The binder, a nanobody, covers a patch where two helices, neighbouring strands and glycine-rich loops meet on its target, a ribosomal protein S18 acetylase RimI-like enzyme from Pseudomonadota.

Target sequence: MSDISISAMRPSETVRFGEIWIPWLRDSMGRAPEQEDLRIMASPLTYYREQGGEVFVARLKNEVVGVVAVKSIGGGNYEFAKLVVHEVARGLGIGRLLVQRCLIFVSECAGKALYLQSFYALDTAIQLYKRMGFVQVDAPDGMHVLARTEIVMKAQRNTSSAMNFSKYSSE

Starting nanobody: EVQLVESGGGLVQPGGSLRLSCVGSGRISSRYIMGWYRQAPGQEPEFLARILYSGVTTYADSVKGRFTISRDLAKSTVYLQMDYLKPEDTAVYYCNAFDTETGKNAWGQGTQVTVSS

In silico complex, binder last:
């Protein structure tokens, strides 16, 4: 575990993001990327940061082996998507670490909740989300629900989330 | 939506410093994620720095250690302190505010920074 790092994706890692995500899409969904996916994949940091979000990667010995993206969907709500761990790095808990990094990001933004949308065929991922405390809910306002989505899940931030940062002076 | 006005650009010699300011027309509360971008002619916009609600900052590798983002919530102002400027830092610098409640971005008109030898 000491060789695993999670941090924001670098622009130089954009090609590697596609190299992980495209085979997963084909293998897990039996599909090619859609036009919107290709647009996002050309500049993922730009897309997600303009949506108030971020792209995180997991690195094993400096090699990107996992990815996840998070974005705002308004109202203090966030959604993560494109969670993939490369098969050579599965079984190391990297998926959990990437989702946890998204929860930390939501907290850093003083967000209320983190959502995902998925399909029942992705049972392993859904079981991971359940173990992490996500529960099935109706899609919130602001989420663009994909035509094939079968389940939406939510993790709620602690109700005692801090709103008392007014003590900091500007520099 | 909030309106943003950048200032503090200008001509500076290599190795010099500038401080950019971005003033919001309304309340730039901690509800906004505030950031700085730049664009040189013929290039795509480049992310530089961002400050989240909590005060957590993120920097592009190209400017880490040389640029510092900060904010003064009482003055509705965000700053970019730029040190050790290089000719490749020459660009128009834009302030950005992302409203975490509405999901909308606001952009300033930009301020020119020119670093000439």
């Amino acid at each position: 575990m000491s060789d695993i790092s999670i941090s924001a994706m670098r622009p130089s890692e954009t090609v590697r993001f596609g190299e992980i995500w495209i085979p997963w899409l084909r293998d897990s969904m039996g599909r090619a990327p859609e036009q919107e996916d290709l647009r996002i994949m050309a500049s993922p940091l730009t897309y997600y940061r303009e949506q108030g979000g971020e792209v995180f990667v997991a690195r094993l010995k400096n090699e990107v082996v996992g990815v996840v993206a998070v974005k705002s969907i308004g109202g203090g709500n966030y959604e993560f998507a494109k969670l993939v761990v490369h098969e050579v790095a599965r079984g190391l808990g990297i998926g959990r670490l990437l989702v946890q990094r998204c929860l930390i990001f939501v907290s850093e933004c003083a967000g209320k909740a983190l959502y995902l949308q998925s399909f029942y065929a992705l049972d392993t991922a859904i079981q991971l989300y359940k173990r992490m405390g996500f529960v099935q809910v109706d899609a919130p306002d602001g989420m663009h629900v994909l035509a094939r989505t079968e389940i939406v899940m939510k993790a709620q931030r602690n109700t005692s989330s801090a709103m008392n940062f007014s003590k900091y002076s500007s520099e | 939506e909030v309106q943003l006005v950048e200032s503090g650009g200008g001509l500076v010699q290599p190795g010099g410093s500038l401080r950019l300011s971005c003033v919001g027309s309304g309340r730039i509360s901690s509800r906004y994620i505030m950031g700085w971008y730049r664009q040189a002619p013929g290039q795509e916009p480049e992310f530089l720095a961002r400050i989240l609600y909590s005060g957590v900052t993120t920097y592009a590798d190209s400017v880490k250690g040389r640029f510092t983002i900060s904010r003064d919530l009482a003055k509705s102002t965000v700053y970019l302190q730029m040190d050790y400027l290089k000719p490749e830092d020459t660009a128009v610098y834009y302030c950005n505010a992302f409203d975490t409640e509405t999901g909308k971005n606001a952009w300033g008109q930009g301020t020119q920074v020119t670093v000439s030898s």

Every structure and outcome here is a computer prediction, not a laboratory measurement. Numbering is sequential along each chain, with no antibody scheme. Mutations are always in the binder, and each mutant is compared with the parent sequence, the best design up to that point.

## Mutant 1: Tyr53 to Asp, Phe98 to Leu

Tyr53 in CDR2 rests on target Cys109 and Ala110, while Phe98 in CDR3 lies against target Gln51, Gly52 and Ser72. This variant is predicted to be a severely compromised binder. It has no reliable pose, so its contacts cannot be read. Losing two aromatic rings probably costs packing, though either mutation could be responsible.

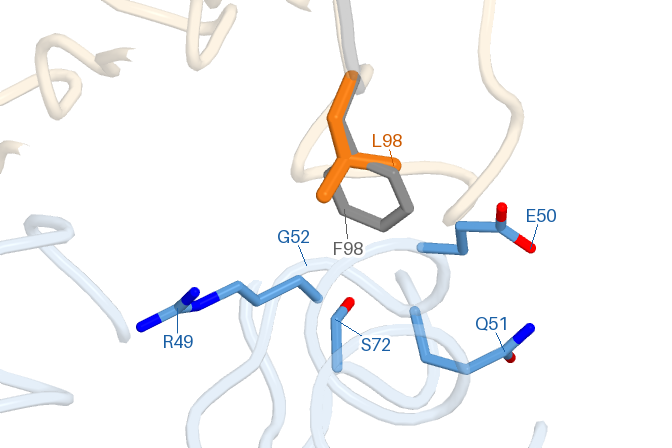
Phe98 to Leu, overlaid on the parent's pose near target Gln51, Gly52 and Ser72, with the old side chain gray, the new one orange and target residues blue. Dashes in these pictures mark polar contacts in a single prediction; only those that persist from model to model count as bonds in the text.

## Mutant 2: Phe98 to Asn

Here only the ring against target Gln51, Gly52 and Ser72 is replaced. The modelled complex shows greatly impaired binding, with no dependable pose. Glycine leaves its backbone exposed, which suits a flat ring, and the small, polar Asn probably cannot cover that surface.

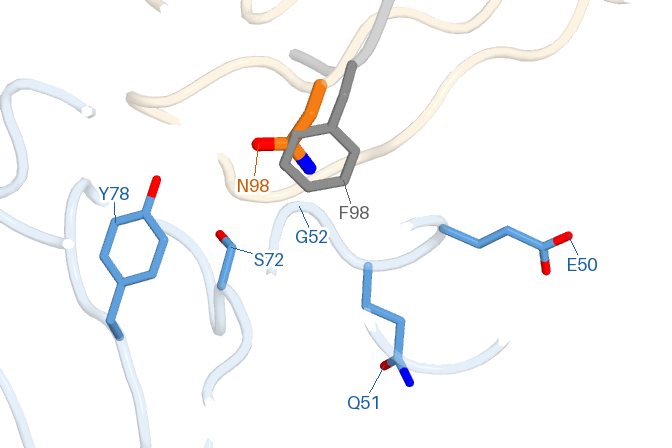
Phe98 to Asn, with target Gln51, Gly52 and Ser72.

## Mutant 3: Ser54 to Asn, Phe98 to Thr, Glu101 to Ser

Besides Phe98, this changes Ser54, which hydrogen-bonds to the backbone of target Glu108, and Glu101, which pairs backbone to backbone with target Gly75. One would expect this mutant to bind far more weakly than the parent. No clear pose emerges. Losing the ring may be enough, but the three effects cannot be separated.

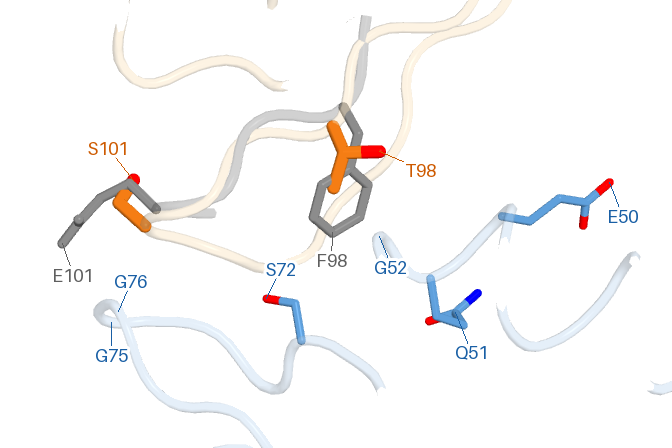
Phe98 to Thr and Glu101 to Ser, with target Gln51, Gly52, Ser72 and Gly75.

## Mutant 4: Ile33 to Ser, Leu52 to Trp

Ile33 in CDR1 grazes target Gly52, Tyr78 and Cys109. Leu52 in CDR2 sits against a target helix at Phe105, Glu108 and Cys109. The variant behaves as a much poorer binder in the prediction, and its placement is uncertain. Trp may fit badly where Leu sits, or Ser may remove useful nonpolar surface.

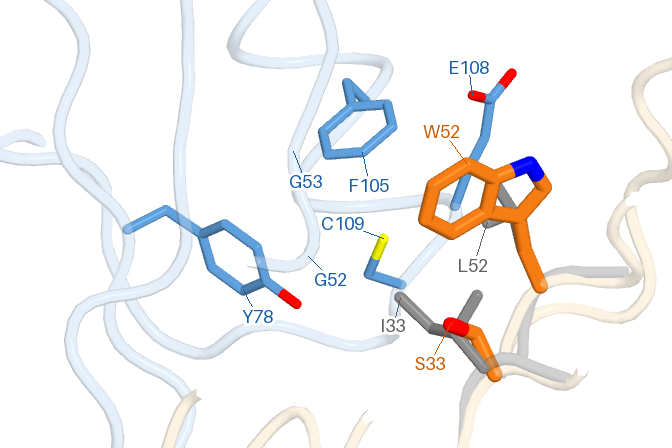
Leu52 to Trp and Ile33 to Ser, overlaid on the parent's pose near target Tyr78, Phe105, Glu108 and Cys109.

## Mutant 5: Phe98 to Gln

The ring covering target Gln51, Gly52 and Ser72 gives way to a flexible amide. Predicted binding falls sharply, and no trustworthy pose remains. Gln reaches further than Asn, so length alone seems not to replace a broad aromatic face.

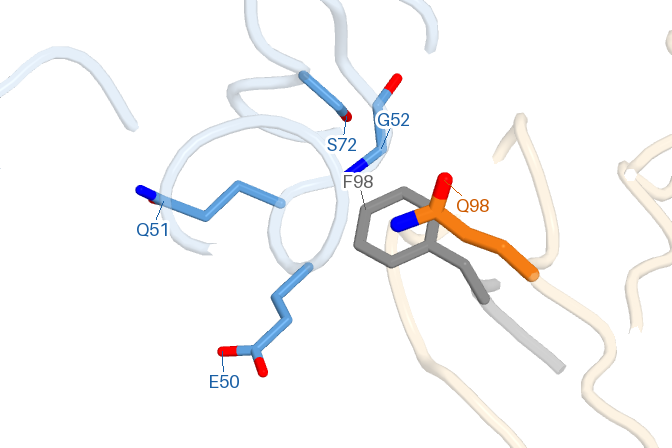
Phe98 to Gln, with target Gln51, Gly52 and Ser72.

## Mutant 6: Ile33 to Val, Phe98 to Met

Both residues border target Gly52, Ile33 lightly and Phe98 closely. One would expect much weaker binding from this pair. The pose is again unresolved. Met is large and hydrophobic, which hints that position 98 needs a ring's shape too, although Val33 could share the blame.

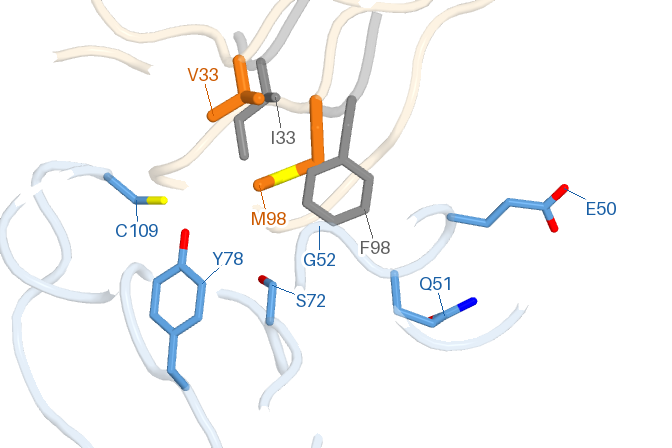
Phe98 to Met and Ile33 to Val, with target Gln51, Gly52, Ser72 and Cys109.

## Mutant 7: Ser30 to Asp, Leu52 to Met, Val56 to Arg

Ser30 has no lasting target contact, Leu52 lies on the helix bearing target Phe105 and Cys109, and Val56 leans on target Glu108. The variant is modelled as a badly compromised binder, without a convincing pose. An Arg near a Glu looks attractive, but any benefit may be outweighed by disturbed CDR2 packing. No single mutation is isolated.

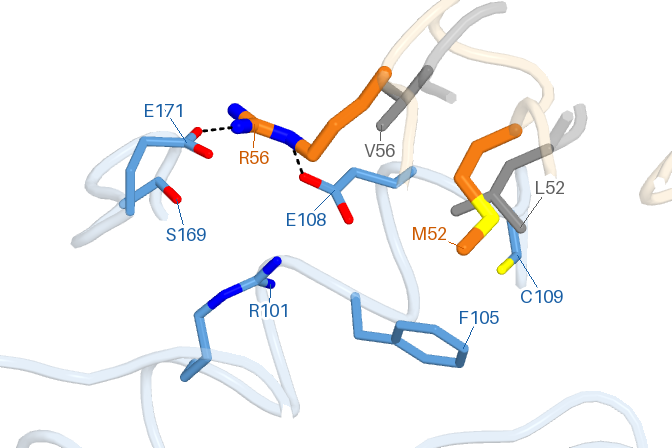
Leu52 to Met and Val56 to Arg, with target Phe105, Glu108 and Cys109.

## Mutant 8: Met34 to Leu

Met34 in CDR1 makes no steady contact with the target. Following this mutation, the complex shows improved predicted binding, and Leu34 enters the parent sequence. Leu makes no steady contact either. This position usually points into a nanobody's core, so it may help support the loops, but the contacts do not explain the gain.

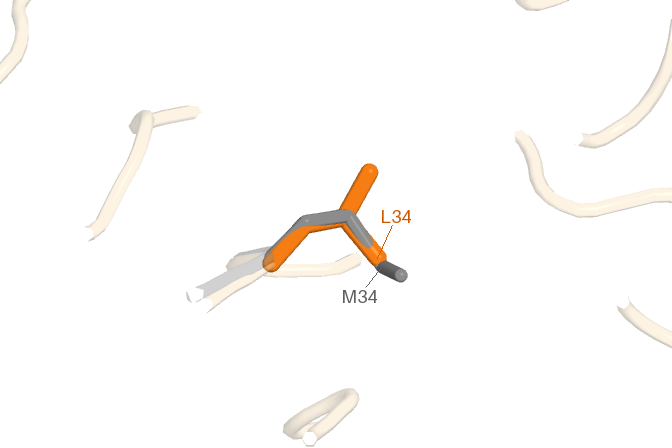
Met34 to Leu, with no target residue close enough to draw.

## Mutant 9: Val56 to Thr

Val56 in CDR2 rests on target Glu108. One would expect this mutant to bind more tightly than the parent, and it is carried forward. Thr keeps that contact, and binder Tyr53 gains a backbone-to-backbone hydrogen bond with the same Glu108. Thr has Val's branched shape but is more polar, which may suit this acidic neighbour and help the loop settle.

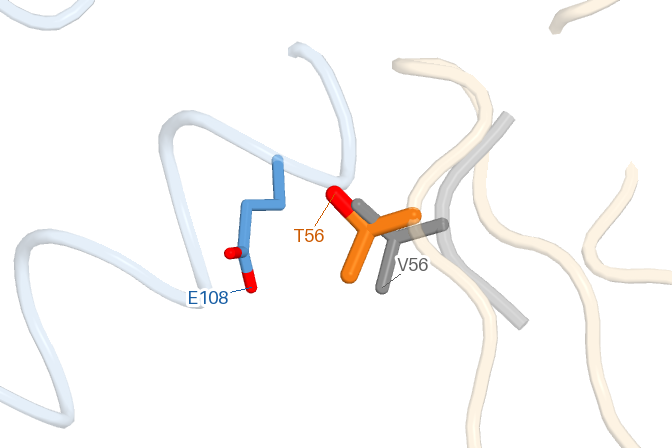
Val56 to Thr, with target Glu108.

## Mutant 10: Phe98 to Tyr

This adds a hydroxyl to the ring on target Gln51, Gly52 and Ser72. The variant is predicted to be a poorer binder, so the parent stays. Tyr preserves the packing and adds hydrogen bonds to target Ser72 and the Gln51 backbone. Keeping a ring apparently preserves the pose, but in this background the new bonds may not repay the cost of taking a hydroxyl out of water.

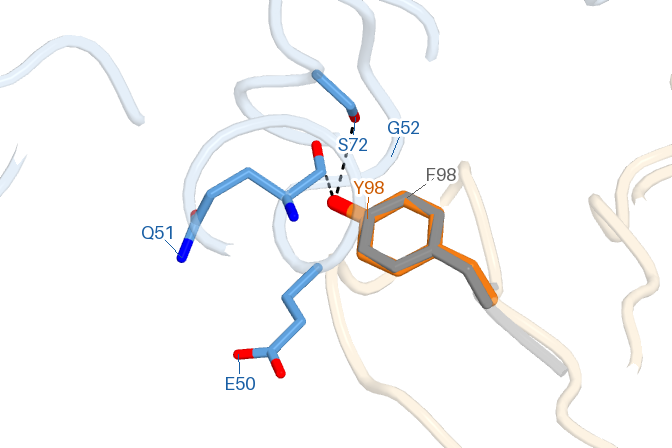
Phe98 to Tyr, with target Gln51, Gly52 and Ser72.

## Mutant 11: Phe98 to Tyr, Asp99 to Asn

The same ring change is paired with one at Asp99, which has no steady target contact. The modelled complex shows impaired binding. Tyr98 forms the same two hydrogen bonds and Asn99 stays clear of the target, so removing this charge does not compensate for Tyr here.

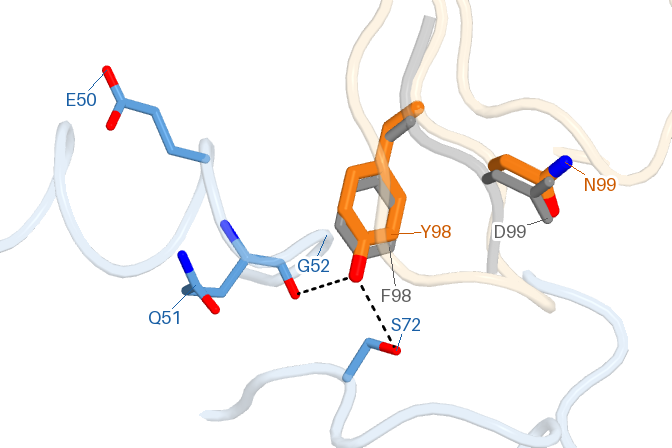
Phe98 to Tyr and Asp99 to Asn, with target Gln51, Gly52 and Ser72.

## Mutant 12: Ile28 to Leu, Phe98 to Tyr

Now the partner mutation is at Ile28, a CDR1 residue with no lasting target contact. One would expect weaker binding than the parent's. Tyr98 makes both hydrogen bonds and also reaches target Glu50, while Leu28 adds no contact. Since Tyr alone also loses ground, Leu28 need not be at fault.

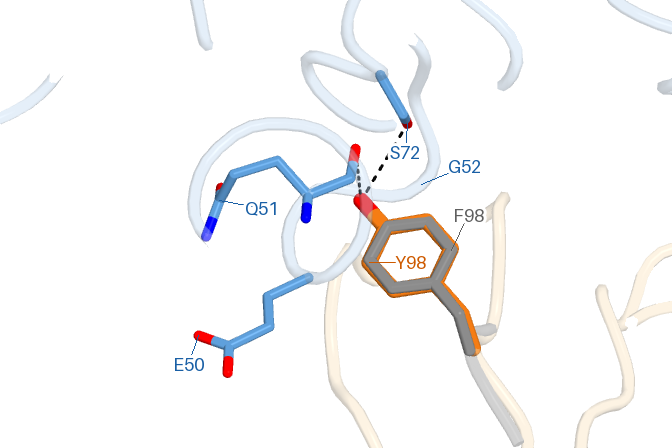
Phe98 to Tyr, with target Glu50, Gln51, Gly52 and Ser72.

## Mutant 13: Arg31 to Asn

Arg31 in CDR1 does not consistently touch the target. The variant is predicted to be about equivalent to the parent, which is retained. Asn31 also stays off the interface, suggesting that this positive charge matters little.

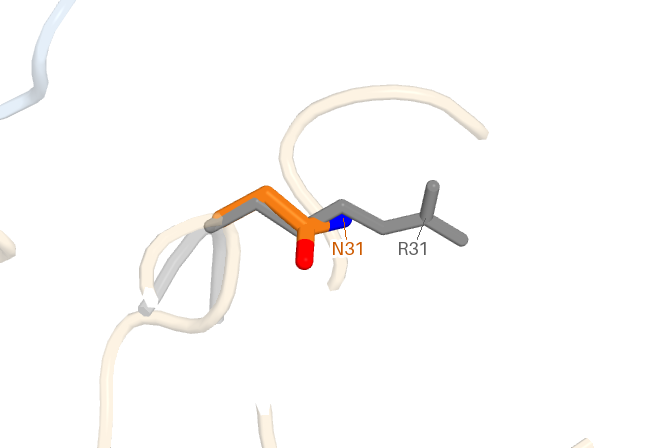
Arg31 to Asn, with no target residue close enough to draw.

## Mutant 14: Ser29 to Asp, Phe98 to Tyr, Gly103 to Ala

Ser29 and Gly103 lack steady target contacts, while Phe98 covers target Gln51, Gly52 and Ser72. Following these mutations, predicted binding improves, and all three join the parent sequence.

Tyr98 makes its two hydrogen bonds, Ala103 brushes target Ile73 and Gly74, and Asp29 has no steady contact. Binder Thr100 gains a backbone hydrogen bond with target Gly75, while the salt bridge from binder Asp61 to target Arg10 disappears. Ala may stiffen CDR3 in a shape that suits Tyr, but its effect cannot be separated from that of Asp29.

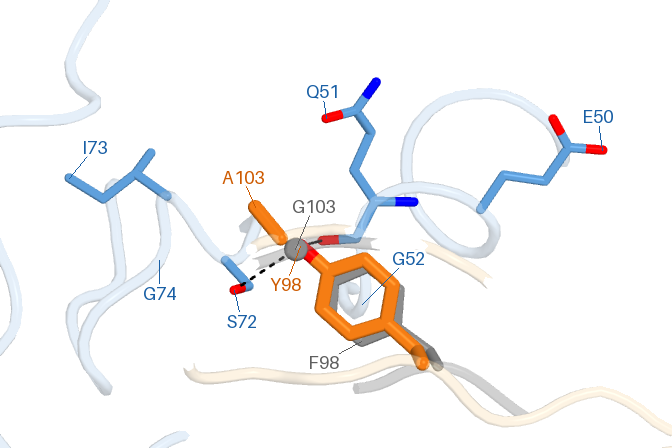
Phe98 to Tyr and Gly103 to Ala, with target Gln51, Gly52, Ser72, Ile73 and Gly74.

## Mutant 15: Thr58 to Ser, Tyr98 to Phe, Ala103 to Gly

Thr58 lightly touches target Arg49 and Glu54, and the other two mutations undo the CDR3 changes beside target Ser72 and Gly74. One would expect this mutant to bind more weakly, so the parent stands. Position 98 loses its hydrogen bonds and positions 58 and 103 their light contacts, although binder Asp61 regains its salt bridge. Asp29 is still present, which suggests that the CDR3 pair matters, but Ser58 clouds the comparison.

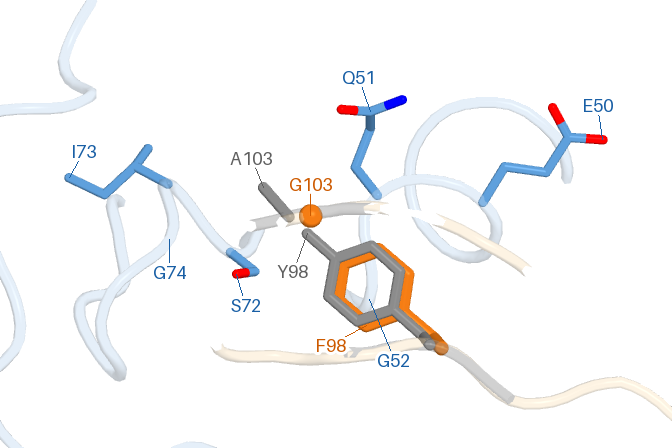
Tyr98 to Phe and Ala103 to Gly, with target Gln51, Gly52, Ser72, Ile73 and Gly74.

## Mutant 16: Ile28 to Leu, Asp99 to Asn

Neither Ile28 nor Asp99 steadily touches the target. The variant behaves as an improved binder in the prediction, and both mutations are kept. The new residues also stay off the target, but binder Ile33 now packs against target Cys109, while binder Tyr53 loses that contact. A small shift of the loops is plausible, and neither mutation can take the credit alone.

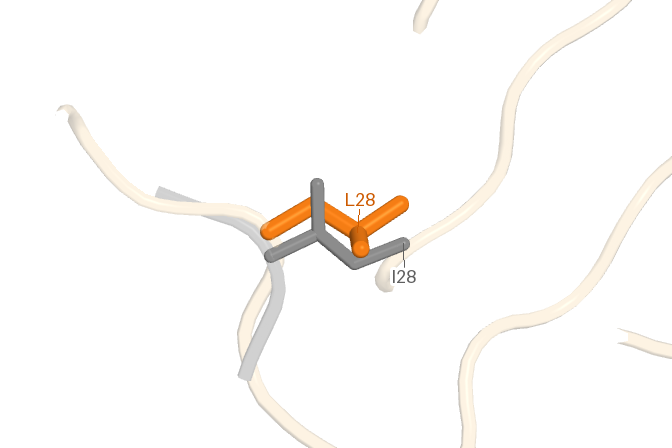
Ile28 to Leu, with the old binder overlaid on the new pose and no target residue close enough to draw.

## What this target wants

Mutant 16 is the best design overall, with a confidently modelled interface and far better predicted binding than the start. It carries Leu28, Asp29, Leu34, Thr56, Tyr98, Asn99 and Ala103.

Final sequence: EVQLVESGGGLVQPGGSLRLSCVGSGRLDSRYILGWYRQAPGQEPEFLARILYSGTTTYADSVKGRFTISRDLAKSTVYLQMDYLKPEDTAVYYCNAYNTETAKNAWGQGTQVTVSS

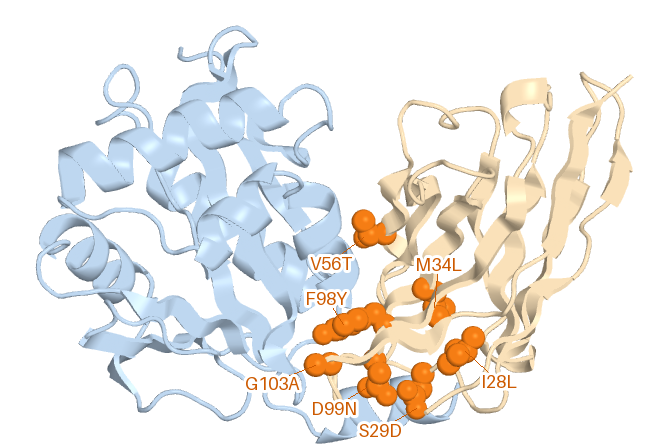
The final complex, with the target pale blue, the binder pale orange and side chains that differ from the start as orange spheres.

The predictions favor an aromatic ring at binder position 98, over target Gln51, Gly52 and Ser72. Phe serves, while Tyr comes out ahead only alongside Asp29 and Ala103. Further along CDR3, binder Thr100 and Glu101 hydrogen-bond through their backbones to the target loop at Gly75, so loop shape probably matters there.

On the helix bearing target Phe105, Glu108 and Cys109, the favored binder has nonpolar Ile33 and Leu52, backbone hydrogen bonds from Tyr53 and Ser54, and a small, polar Thr56. Binder Phe47 on target Arg49, binder Arg50 salt-bridged to target Glu54, and binder Asn105 bonded to the target's Glu50 backbone also persist, though none is tested by mutation. Away from the interface, Leu is preferred to Met at binder position 34.

The predictions argue against non-aromatic residues at position 98 and, less firmly, against replacing Leu52, which is only ever changed in combination. They also caution against judging a mutation by its added hydrogen bonds, since Tyr98 forms the same ones in both favored and disfavored mutants.